A lysine, with its long hydrocarbon stem and positively charged tip, stands on a strand near the start of chemotaxis protein CheW from Lentibacillus, the target of this nanobody. All structures and outcomes here are computed predictions, untested by experiment.

Target sequence: MDEMIKVIVCQLDNQTYGVDVQHVLSIEEMTSLTPVPKASEFIKGILYLRGDMIPVIDLKERLEIRGQKNASTQRIVIVMLDDVQAGFIVDAATDVIDIETSTIEEAPELLGSIDKTFIQGVAKRENDILILLDLVKVLNFEETNEVKQLEEDLSEAQETN

Starting nanobody: QVQLVESGGGSAQPGGSLRLSCAVSGSISSLINVGWFRQAPGKQRELVARILEDPDVINYADSVKGRFTISRDNGWNTVYLQSNSLKPEDSAVYYCNVFEFSAEELLFLAYWGQGTQVTVSS

The two are predicted to dock like this:
Amino acid sequence: MDEMIKVIVCQLDNQTYGVDVQHVLSIEEMTSLTPVPKASEFIKGILYLRGDMIPVIDLKERLEIRGQKNASTQRIVIVMLDDVQAGFIVDAATDVIDIETSTIEEAPELLGSIDKTFIQGVAKRENDILILLDLVKVLNFEETNEVKQLEEDLSEAQETN
Amino acid sequence: QVQLVESGGGSAQPGGSLRLSCAVSGSISSLINVGWFRQAPGKQRELVARILEDPDVINYADSVKGRFTISRDNGWNTVYLQSNSLKPEDSAVYYCNVFEFSAEELLFLAYWGQGTQVTVSS
């Protein structure tokens, strides 16, 4: 069939991943984050963006990908998780491409060290394989609720101050 | 440089309608999507509706499904939000948004308008 999705091409360490544009609100340059005391380790801080306070997660840390951080090319991918925003740090965001949905297959059980529950699928291309991440599923139910609670707490503090 | 100018905001009674317009000017390299967001006082900015370019996939926030309709002209010079059955909860500043990718600069760029106020009496 001829159905297509748009995918943002990202780097995590030295590997290329795809993220479905459908869930992406924007991509921002990496900047200093405001620390959040007592937040879980996966929450790196708060990004202030156009009047919003957005919790930011280091995607490599969340996916347990070991590697050097690349400060000069890092980006923050802003995603809508249900009704809250979250940012995911990636090492680079370098392209946007169209993928035919018919070429997307289920991830193999043994796809590197990445938990298969984080993977939407694998797109086969002429010269390579593109791993499609499901950023909506990268956080489990409890972690998603933690992000929602943090956003509520930050909004409440902004209103009282 | 891309510029966005919203219009059509104003006051409405509950159950009323407003049609928001966003005039898009400037050069867009590779359009990804256009959309409408809103922000009420003390709340985070939230997506209302958006259209992905090619294919035209339309997404709505659950809170507006069936009541709001996003559309655009053939040239993507104007984006509309027809807002029907308005509720006091719809009161907010509404922002137009354009998201693009520039392959020459290797940059993802988001543009925002200045916003237009929608106020629905309680």
């Amino acid at each position: 069939m001829d159905e297509m999705i748009k995918v943002i091409v990202c780097q995590l360490d030295n590997q290329t991943y795809g993220v479905d544009v459908q869930h992406v609100l924007s991509i921002e340059e990496m900047t200093s984050l405001t620390p959040v005391p007592k937040a879980s380790e996966f929450i790196k801080g708060i990004l202030y963006l156009r009047g919003d306070m957005i919790p930011v997660i280091d995607l490599k840390e969340r996916l347990e990908i070991r590697g050097q951080k690349n400060a000069s090319t890092q980006r923050i991918v802003i995603v809508m998780l249900d009704d809250v925003q979250a940012g995911f740090i990636v090492d680079a965001a370098t392209d946007v491409i169209d993928i035919e949905t018919s070429t997307i297959e289920e991830a193999p059980e043994l796809l590197g060290s990445i938990d298969k529950t984080f993977i939407q699928g694998v797109a086969k291309r002429e010269n390579d394989i593109l791993i499609l991440l499901d950023l909506v599923k990268v956080l489990n139910f409890e972690e998603t609720n933690e992000v929602k609670q943090l956003e509520e707490d930050l909004s409440e503090a902004q209103e009282t101050n | 440089q891309v510029q966005l100018v919203e219009s059509g905001g104003g006051s409405a009674q509950p159950g009323g309608s407003l049609r928001l317009s966003c005039a898009v000017s400037g050069s867009i390299s590779s359009l990804i999507n256009v959309g409408w967001f809103r922000q009420a006082p003390g709340k985070q900015r939230e997506l209302v509706a958006r259209i992905l370019e090619d294919p035209d996939v339309i997404n709505y926030a659950d809170s507006v499904k069936g009541r709001f309709t996003i559309s655009r002209d053939n040239g993507w010079n104007t984006v509309y939000l027809q807002s029907n059955s308005l509720k006091p909860e719809d009161s907010a500043v509404y922002y137009c948004n354009v998201f693009e990718f520039s392959a020459e600069e290797l940059l993802f760029l988001a543009y925002w308008g200045q916003g237009t106020q929608v106020t629905v009496s309680s």

Numbering is sequential along each chain, not by antibody convention. Initially, Phe99, Phe101 and Phe108 in the binder's CDR3 loop rest on the target's strands, CDR2 approaches that lysine, Lys6, and the framework hydrogen-bonds around target Asp52. Every edit is to the binder.

## Mutant 1

Is changing Glu53 to Ser, Pro55 to Asp and Ile58 to Thr worth pursuing for binding? No, it is predicted to bind worse. These CDR2 residues start with little contact: Glu53 grazes target Lys6, Pro55 grazes target Met4, and Ile58 has no lasting partner. The mutant cannot be placed reliably, so contacts leave the decline unexplained.

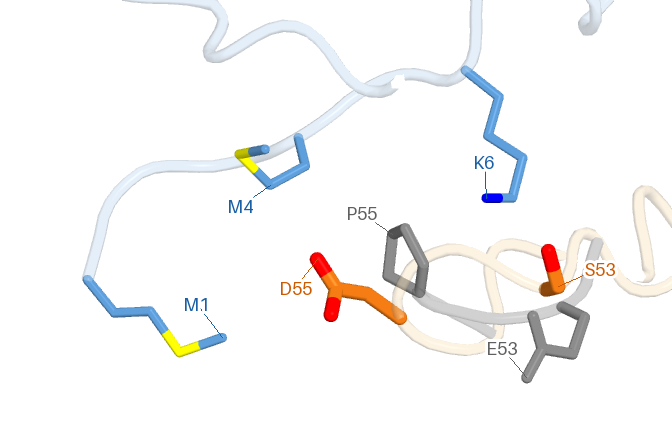
Pro55 to Asp and Glu53 to Ser near target Met1, Met4 and Lys6, with old side chains gray, new ones orange and target residues blue. Each close-up shows one of several predicted models, with close polar atoms joined by dashes; a bond that most other predictions lack is treated as absent in the text.

## Mutant 2

Do Asp54 to Phe, Asn59 to Leu and Phe108 to Tyr make a weaker or stronger partner? Far weaker, the prediction says, with no dependable placement. In CDR2, Asp54 originally makes a backbone hydrogen bond with target Lys6, and Asn59 skims target Gln22. Phe108 nestles against target Ile8, Ile27, Ala93, Asp95 and Val96, a mostly nonpolar patch that may accommodate a hydroxyl poorly.

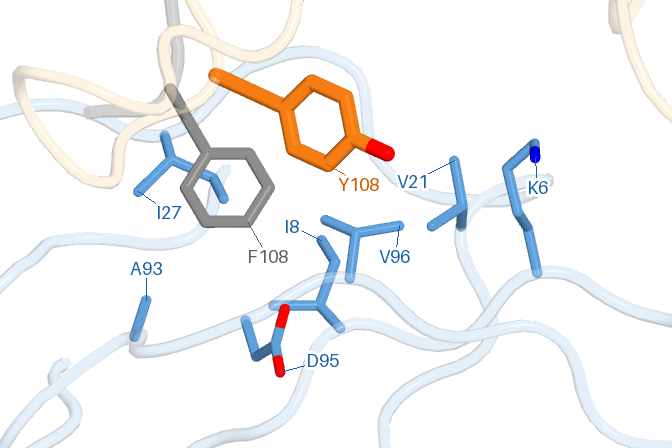
Phe108 to Tyr among target Ile8, Ile27, Ala93 and Val96.

## Mutant 3

With Asp54 to Asn, Phe101 to Ile and Ala110 to Leu, does binding match, exceed or fall short of the best design so far? It is predicted to fall far short, and its position is uncertain. Ala110 in CDR3 only brushes target Ser26, whereas Phe101 covers target Thr94, Asp95 and Val96. Isoleucine may be a poor substitute for that flat ring.

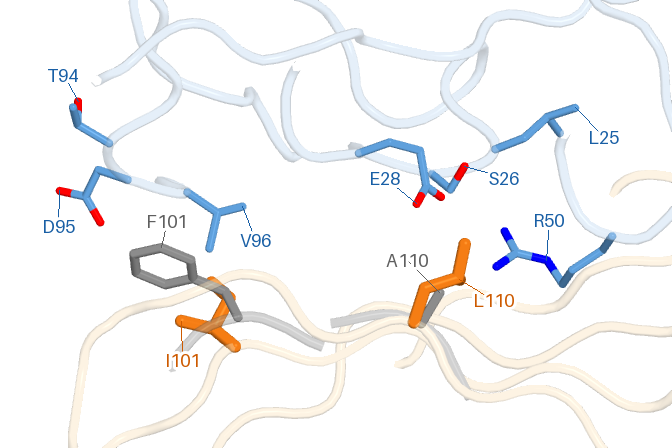
Phe101 to Ile and Ala110 to Leu, overlaid on the earlier pose, near target Ser26, Thr94 and Val96.

## Mutant 4

Is a mutant with Asp54 to Ile, Leu106 to Pro and Leu107 to Glu worth pursuing? Yes, it is predicted to bind far better, and all three edits carry forward.

Where Asp54 offers a backbone hydrogen bond, Ile54 lies against target Met4, Ile5 and Lys6, whose hydrocarbon portions plausibly suit it. Binder Glu53 gains a salt bridge to that lysine. In CDR3, both leucines make only glancing contact; Pro106 has no steady partner, but Glu107 pairs with target Arg75. Packing and charge pairing may both contribute.

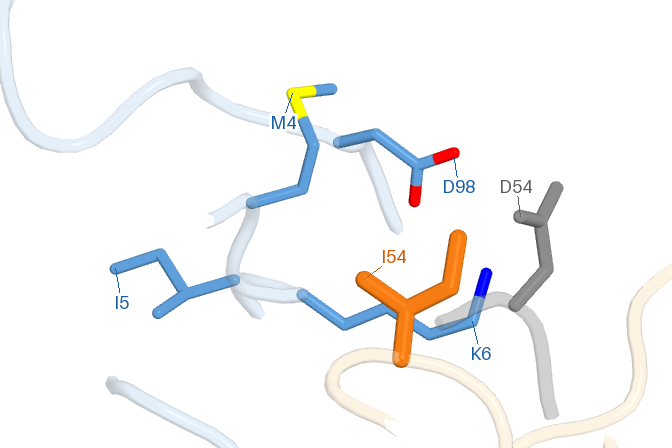
Asp54 to Ile beside target Met4, Ile5, Lys6 and Asp98.

## Mutant 5

Is the binder weaker or stronger with Phe99 to Tyr, Glu107 to Asp and Phe108 to Gly? Much weaker, as modelled, with no trustworthy arrangement. Glycine removes the ring that meets target Ile8 and Ile27, a likely cost. Aspartate also shortens the reach toward target Arg75, and tyrosine adds polarity where Phe99 lines target Val24 through Ile27.

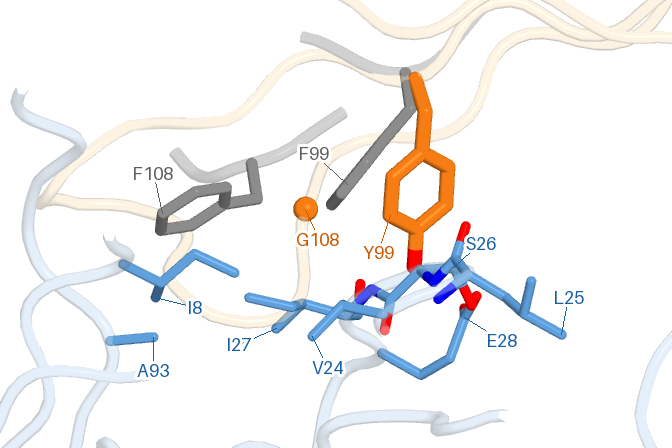
Phe108 to Gly and Phe99 to Tyr, overlaid on the earlier pose, near target Ile8, Val24 and Ile27.

## Mutant 6

Do Leu31 to Met, Leu52 to Glu and Phe108 to Ser preserve, raise or lower binding? They lower predicted binding sharply. Met31 in CDR1 still grazes target Lys6, and Glu52 in CDR2 still meets target Gln22. Small, polar Ser108, however, keeps none of the phenylalanine's contacts, probably the main damage. Binder Glu53 also loses its salt bridge.

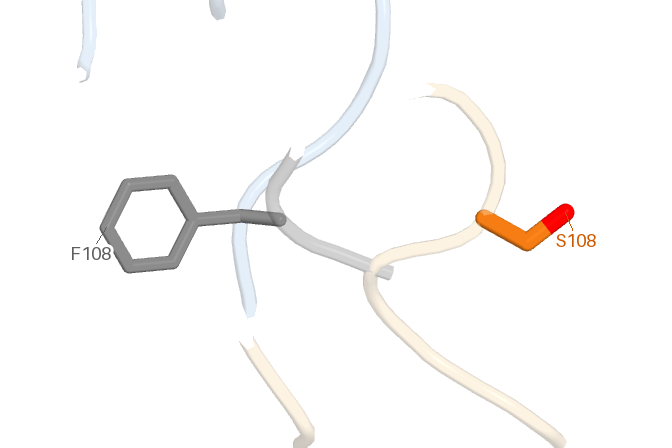
Phe108 to Ser, with the old binder overlaid on the new pose.

## Mutant 7

Are Leu52 to Ile, Ile54 to Phe and Phe99 to Trp worth pursuing? Not for binding; the prediction is about unchanged, so they are dropped. Ile52 keeps target Gln22 and adds Lys6 and Val21. Phe54 keeps target Met4 but trades Ile5 and Lys6 for Asp98, while Trp99 trades target Leu25 for Ile8. These hydrophobic replacements seem tolerated together, though gains could mask losses.

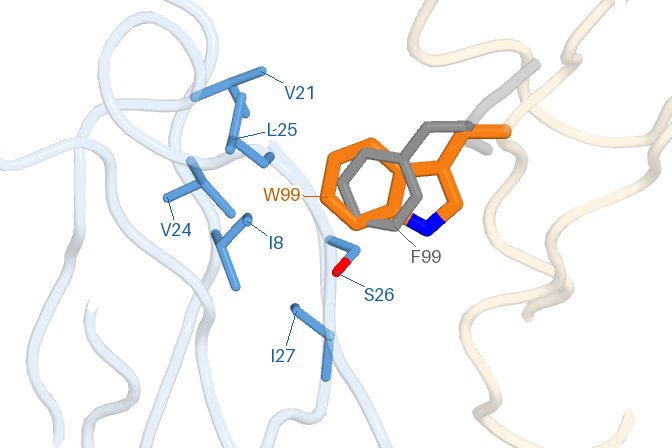
Phe99 to Trp against target Ile8, Val24, Ser26 and Ile27.

## Mutant 8

Do Glu53 to Tyr, Phe99 to Tyr and Phe108 to Tyr give a weaker or stronger partner? A far weaker one is predicted, without a reliable fit. Tyr53 lacks the charge that pairs with target Lys6. Both phenylalanines contact target Ile27, and burying hydroxyls there without hydrogen-bond partners could be costly.

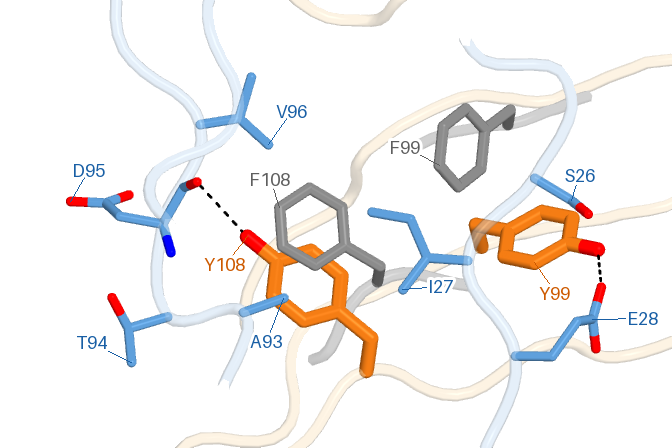
Phe108 to Tyr and Phe99 to Tyr near target Ser26, Ile27, Ala93 and Val96.

## Mutant 9

With Leu52 to Ile, Pro55 to Arg and Phe101 to Val, does the binder equal, surpass or trail the best design so far? It trails far behind in predicted binding, its placement unresolved. Ile52 appears tolerated in mutant 7, which points toward the other edits. Valine may be too small to span target Thr94 through Val96, and arginine replaces a proline on target Ile5, possibly bringing like charge near target Lys6.

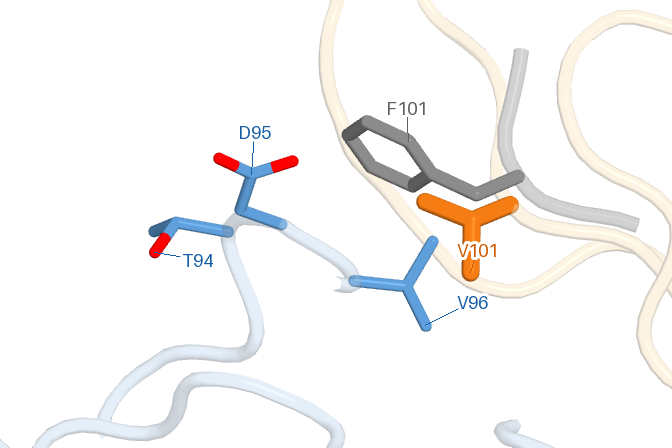
Phe101 to Val, overlaid on the earlier pose, beside target Thr94, Asp95 and Val96.

## Mutant 10

Is changing Arg50 to Thr, Ile54 to Asp and Asn59 to Leu worthwhile? No, computed binding is far worse. In the binder's CDR2, Thr50 loses arginine's hydrogen bonds to the backbone of target Gln22 and Val24, although Leu59 gains contact with target His23. Asp54 merely skims target Lys6, abandoning Met4 and Ile5, consistent with that stretch preferring a nonpolar partner.

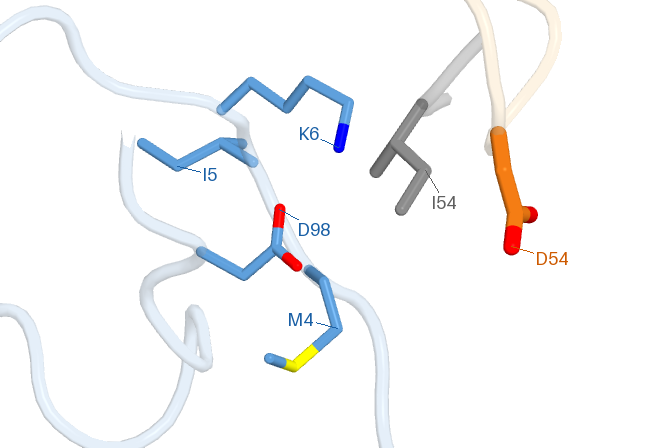
Ile54 to Asp near target Met4, Ile5, Lys6 and Asp98.

## Mutant 11

Is a mutant with Pro55 to Tyr, Phe99 to Asn and Phe101 to Trp weaker or stronger? Far weaker, by prediction, and no convincing complex emerges. Tyrosine replaces the rigid proline beside target Ile5. Asparagine probably cannot reproduce the ring's coverage of target Val24 through Ile27, and tryptophan may crowd target Thr94 through Val96.

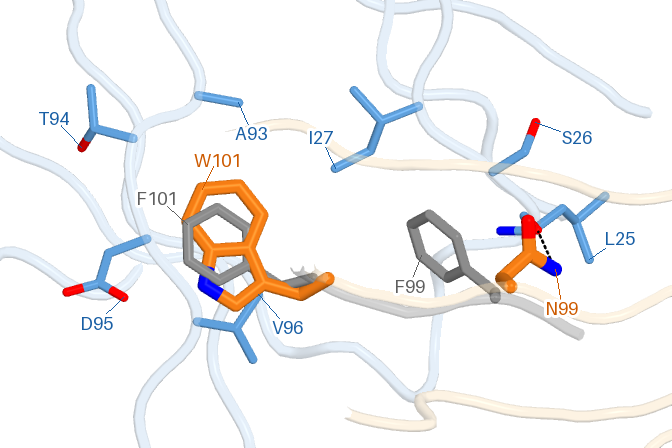
Phe101 to Trp and Phe99 to Asn near target Ser26, Ile27, Thr94 and Val96.

## Mutant 12

With Ser30 to Glu, Pro55 to Glu and Val57 to Lys, does binding match, exceed or fall short of the best design so far? It is predicted to exceed it, and these edits are kept.

In CDR1, Glu30 turns serine's faint contact with target Lys6 into a salt bridge, despite nearby negative target Asp98. In CDR2, Glu55 meets target Glu3 and Met4 instead of Ile5, and Lys57, replacing an unengaged valine, pairs with target Glu3. Both also hydrogen-bond to target Met4's backbone. Complementary charges and added hydrogen bonds plausibly share the credit.

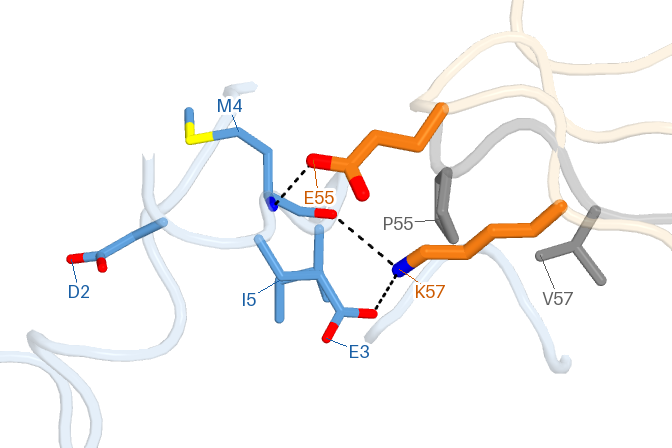
Pro55 to Glu and Val57 to Lys beside target Glu3, Met4 and Ile5.

## Mutant 13

Are Leu31 to Val, Ile32 to Leu and Arg50 to Gln worth pursuing? Yes, modelled binding improves, and they carry forward. In CDR1, Val31 loses a marginal contact, while Leu32 stays on target Lys6 and swaps Val21 for Val96. Gln50 surrenders arginine's hydrogen bonds to the target backbone, so those appear dispensable here. Meanwhile binder Asn59 hydrogen-bonds to target Gln22, Phe99 reaches target Ile8, and Pro106 meets target Thr94. This wider settling may explain the gain.

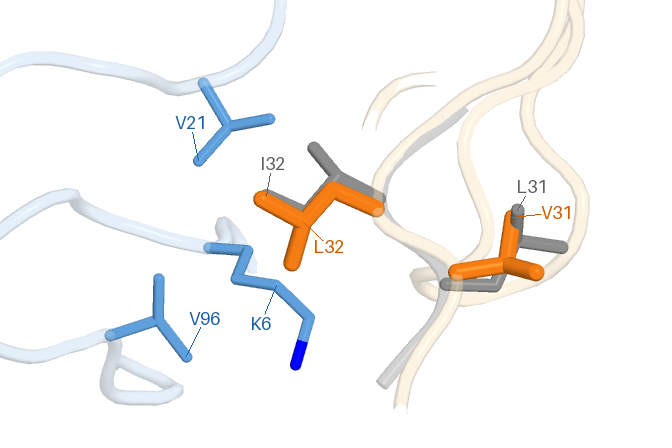
Ile32 to Leu and Leu31 to Val near target Lys6, Val21 and Val96.

## Mutant 14

Do Glu53 to Ala, Phe108 to Tyr and Ala110 to Asp weaken or strengthen the partnership? They are predicted to weaken it greatly, and the binder sits differently. Ala53 loses the salt bridge to target Lys6. Tyr108 leaves its patch for target Val36, Leu150, Asp153 and Leu154, while position 110 moves from target Ser26 to Met53, Ala157 and Gln158. The shift suggests that the original surface no longer suits these side chains.

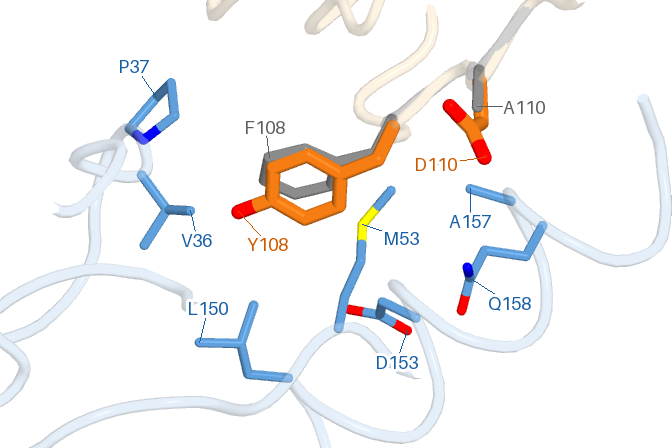
Phe108 to Tyr and Ala110 to Asp, with the old binder overlaid on the new pose, near target Val36, Met53, Leu150 and Ala157.

## Mutant 15

Do Leu52 to Pro, Ile54 to Val and Phe108 to Ser maintain, improve or reduce binding? They greatly reduce expected binding, leaving the orientation in doubt. Proline may distort CDR2 where leucine meets target Gln22, and valine offers less surface to target Met4 through Lys6. Serine again removes the ring from target Ile8 and Ile27, a probable contributor.

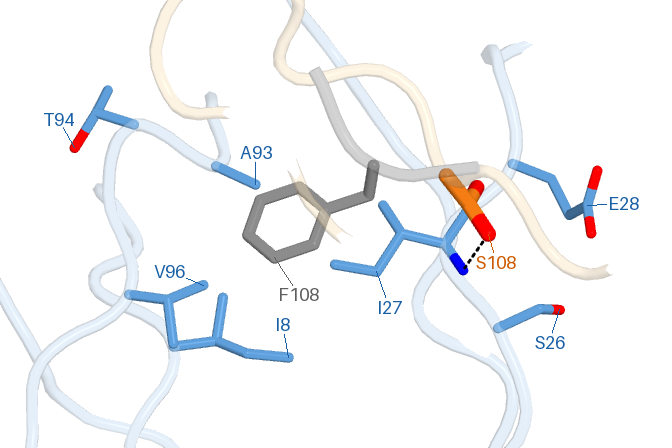
Phe108 to Ser near target Ile8, Ile27, Ala93 and Val96.

## What this target wants

The best design overall is mutant 13, which includes the edits of mutants 4 and 12. Its interface is modelled with confidence, and it is predicted to bind far better than the start.

Final sequence: QVQLVESGGGSAQPGGSLRLSCAVSGSISEVLNVGWFRQAPGKQRELVAQILEIEDKINYADSVKGRFTISRDNGWNTVYLQSNSLKPEDSAVYYCNVFEFSAEEPEFLAYWGQGTQVTVSS

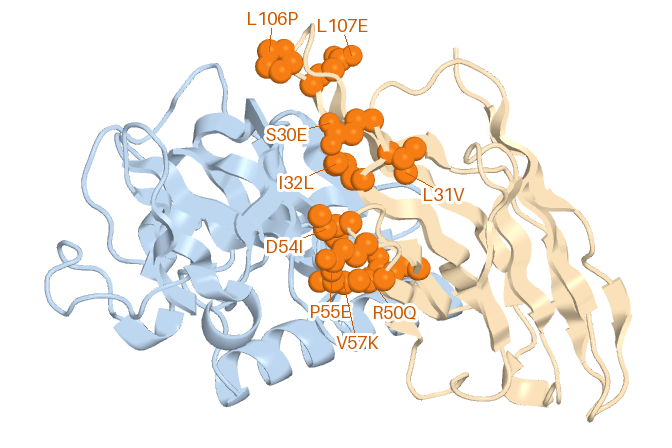
The final complex, with the target pale blue, the binder pale orange and side chains that differ from the start as orange spheres.

The predictions favor an aromatic CDR3 core of Phe99, Phe101 and Phe108 over target Ile8, Ile27 and Ala93 through Val96. Around target Lys6, they favor hydrophobic side chains at binder positions 32 and 54 and glutamates at 30 and 53, with Glu55 and Lys57 beside target Met4. Framework Gln39, Gln44 and Arg45 supply hydrogen bonds around target Asp52, though no mutant tests them.

The predictions disfavor replacing binder Phe101 or Phe108, even with another aromatic residue, putting tyrosine or asparagine at 99, removing the charge at 53, or returning aspartate to 54. Because the edits always come in groups, each single-position preference remains an inference.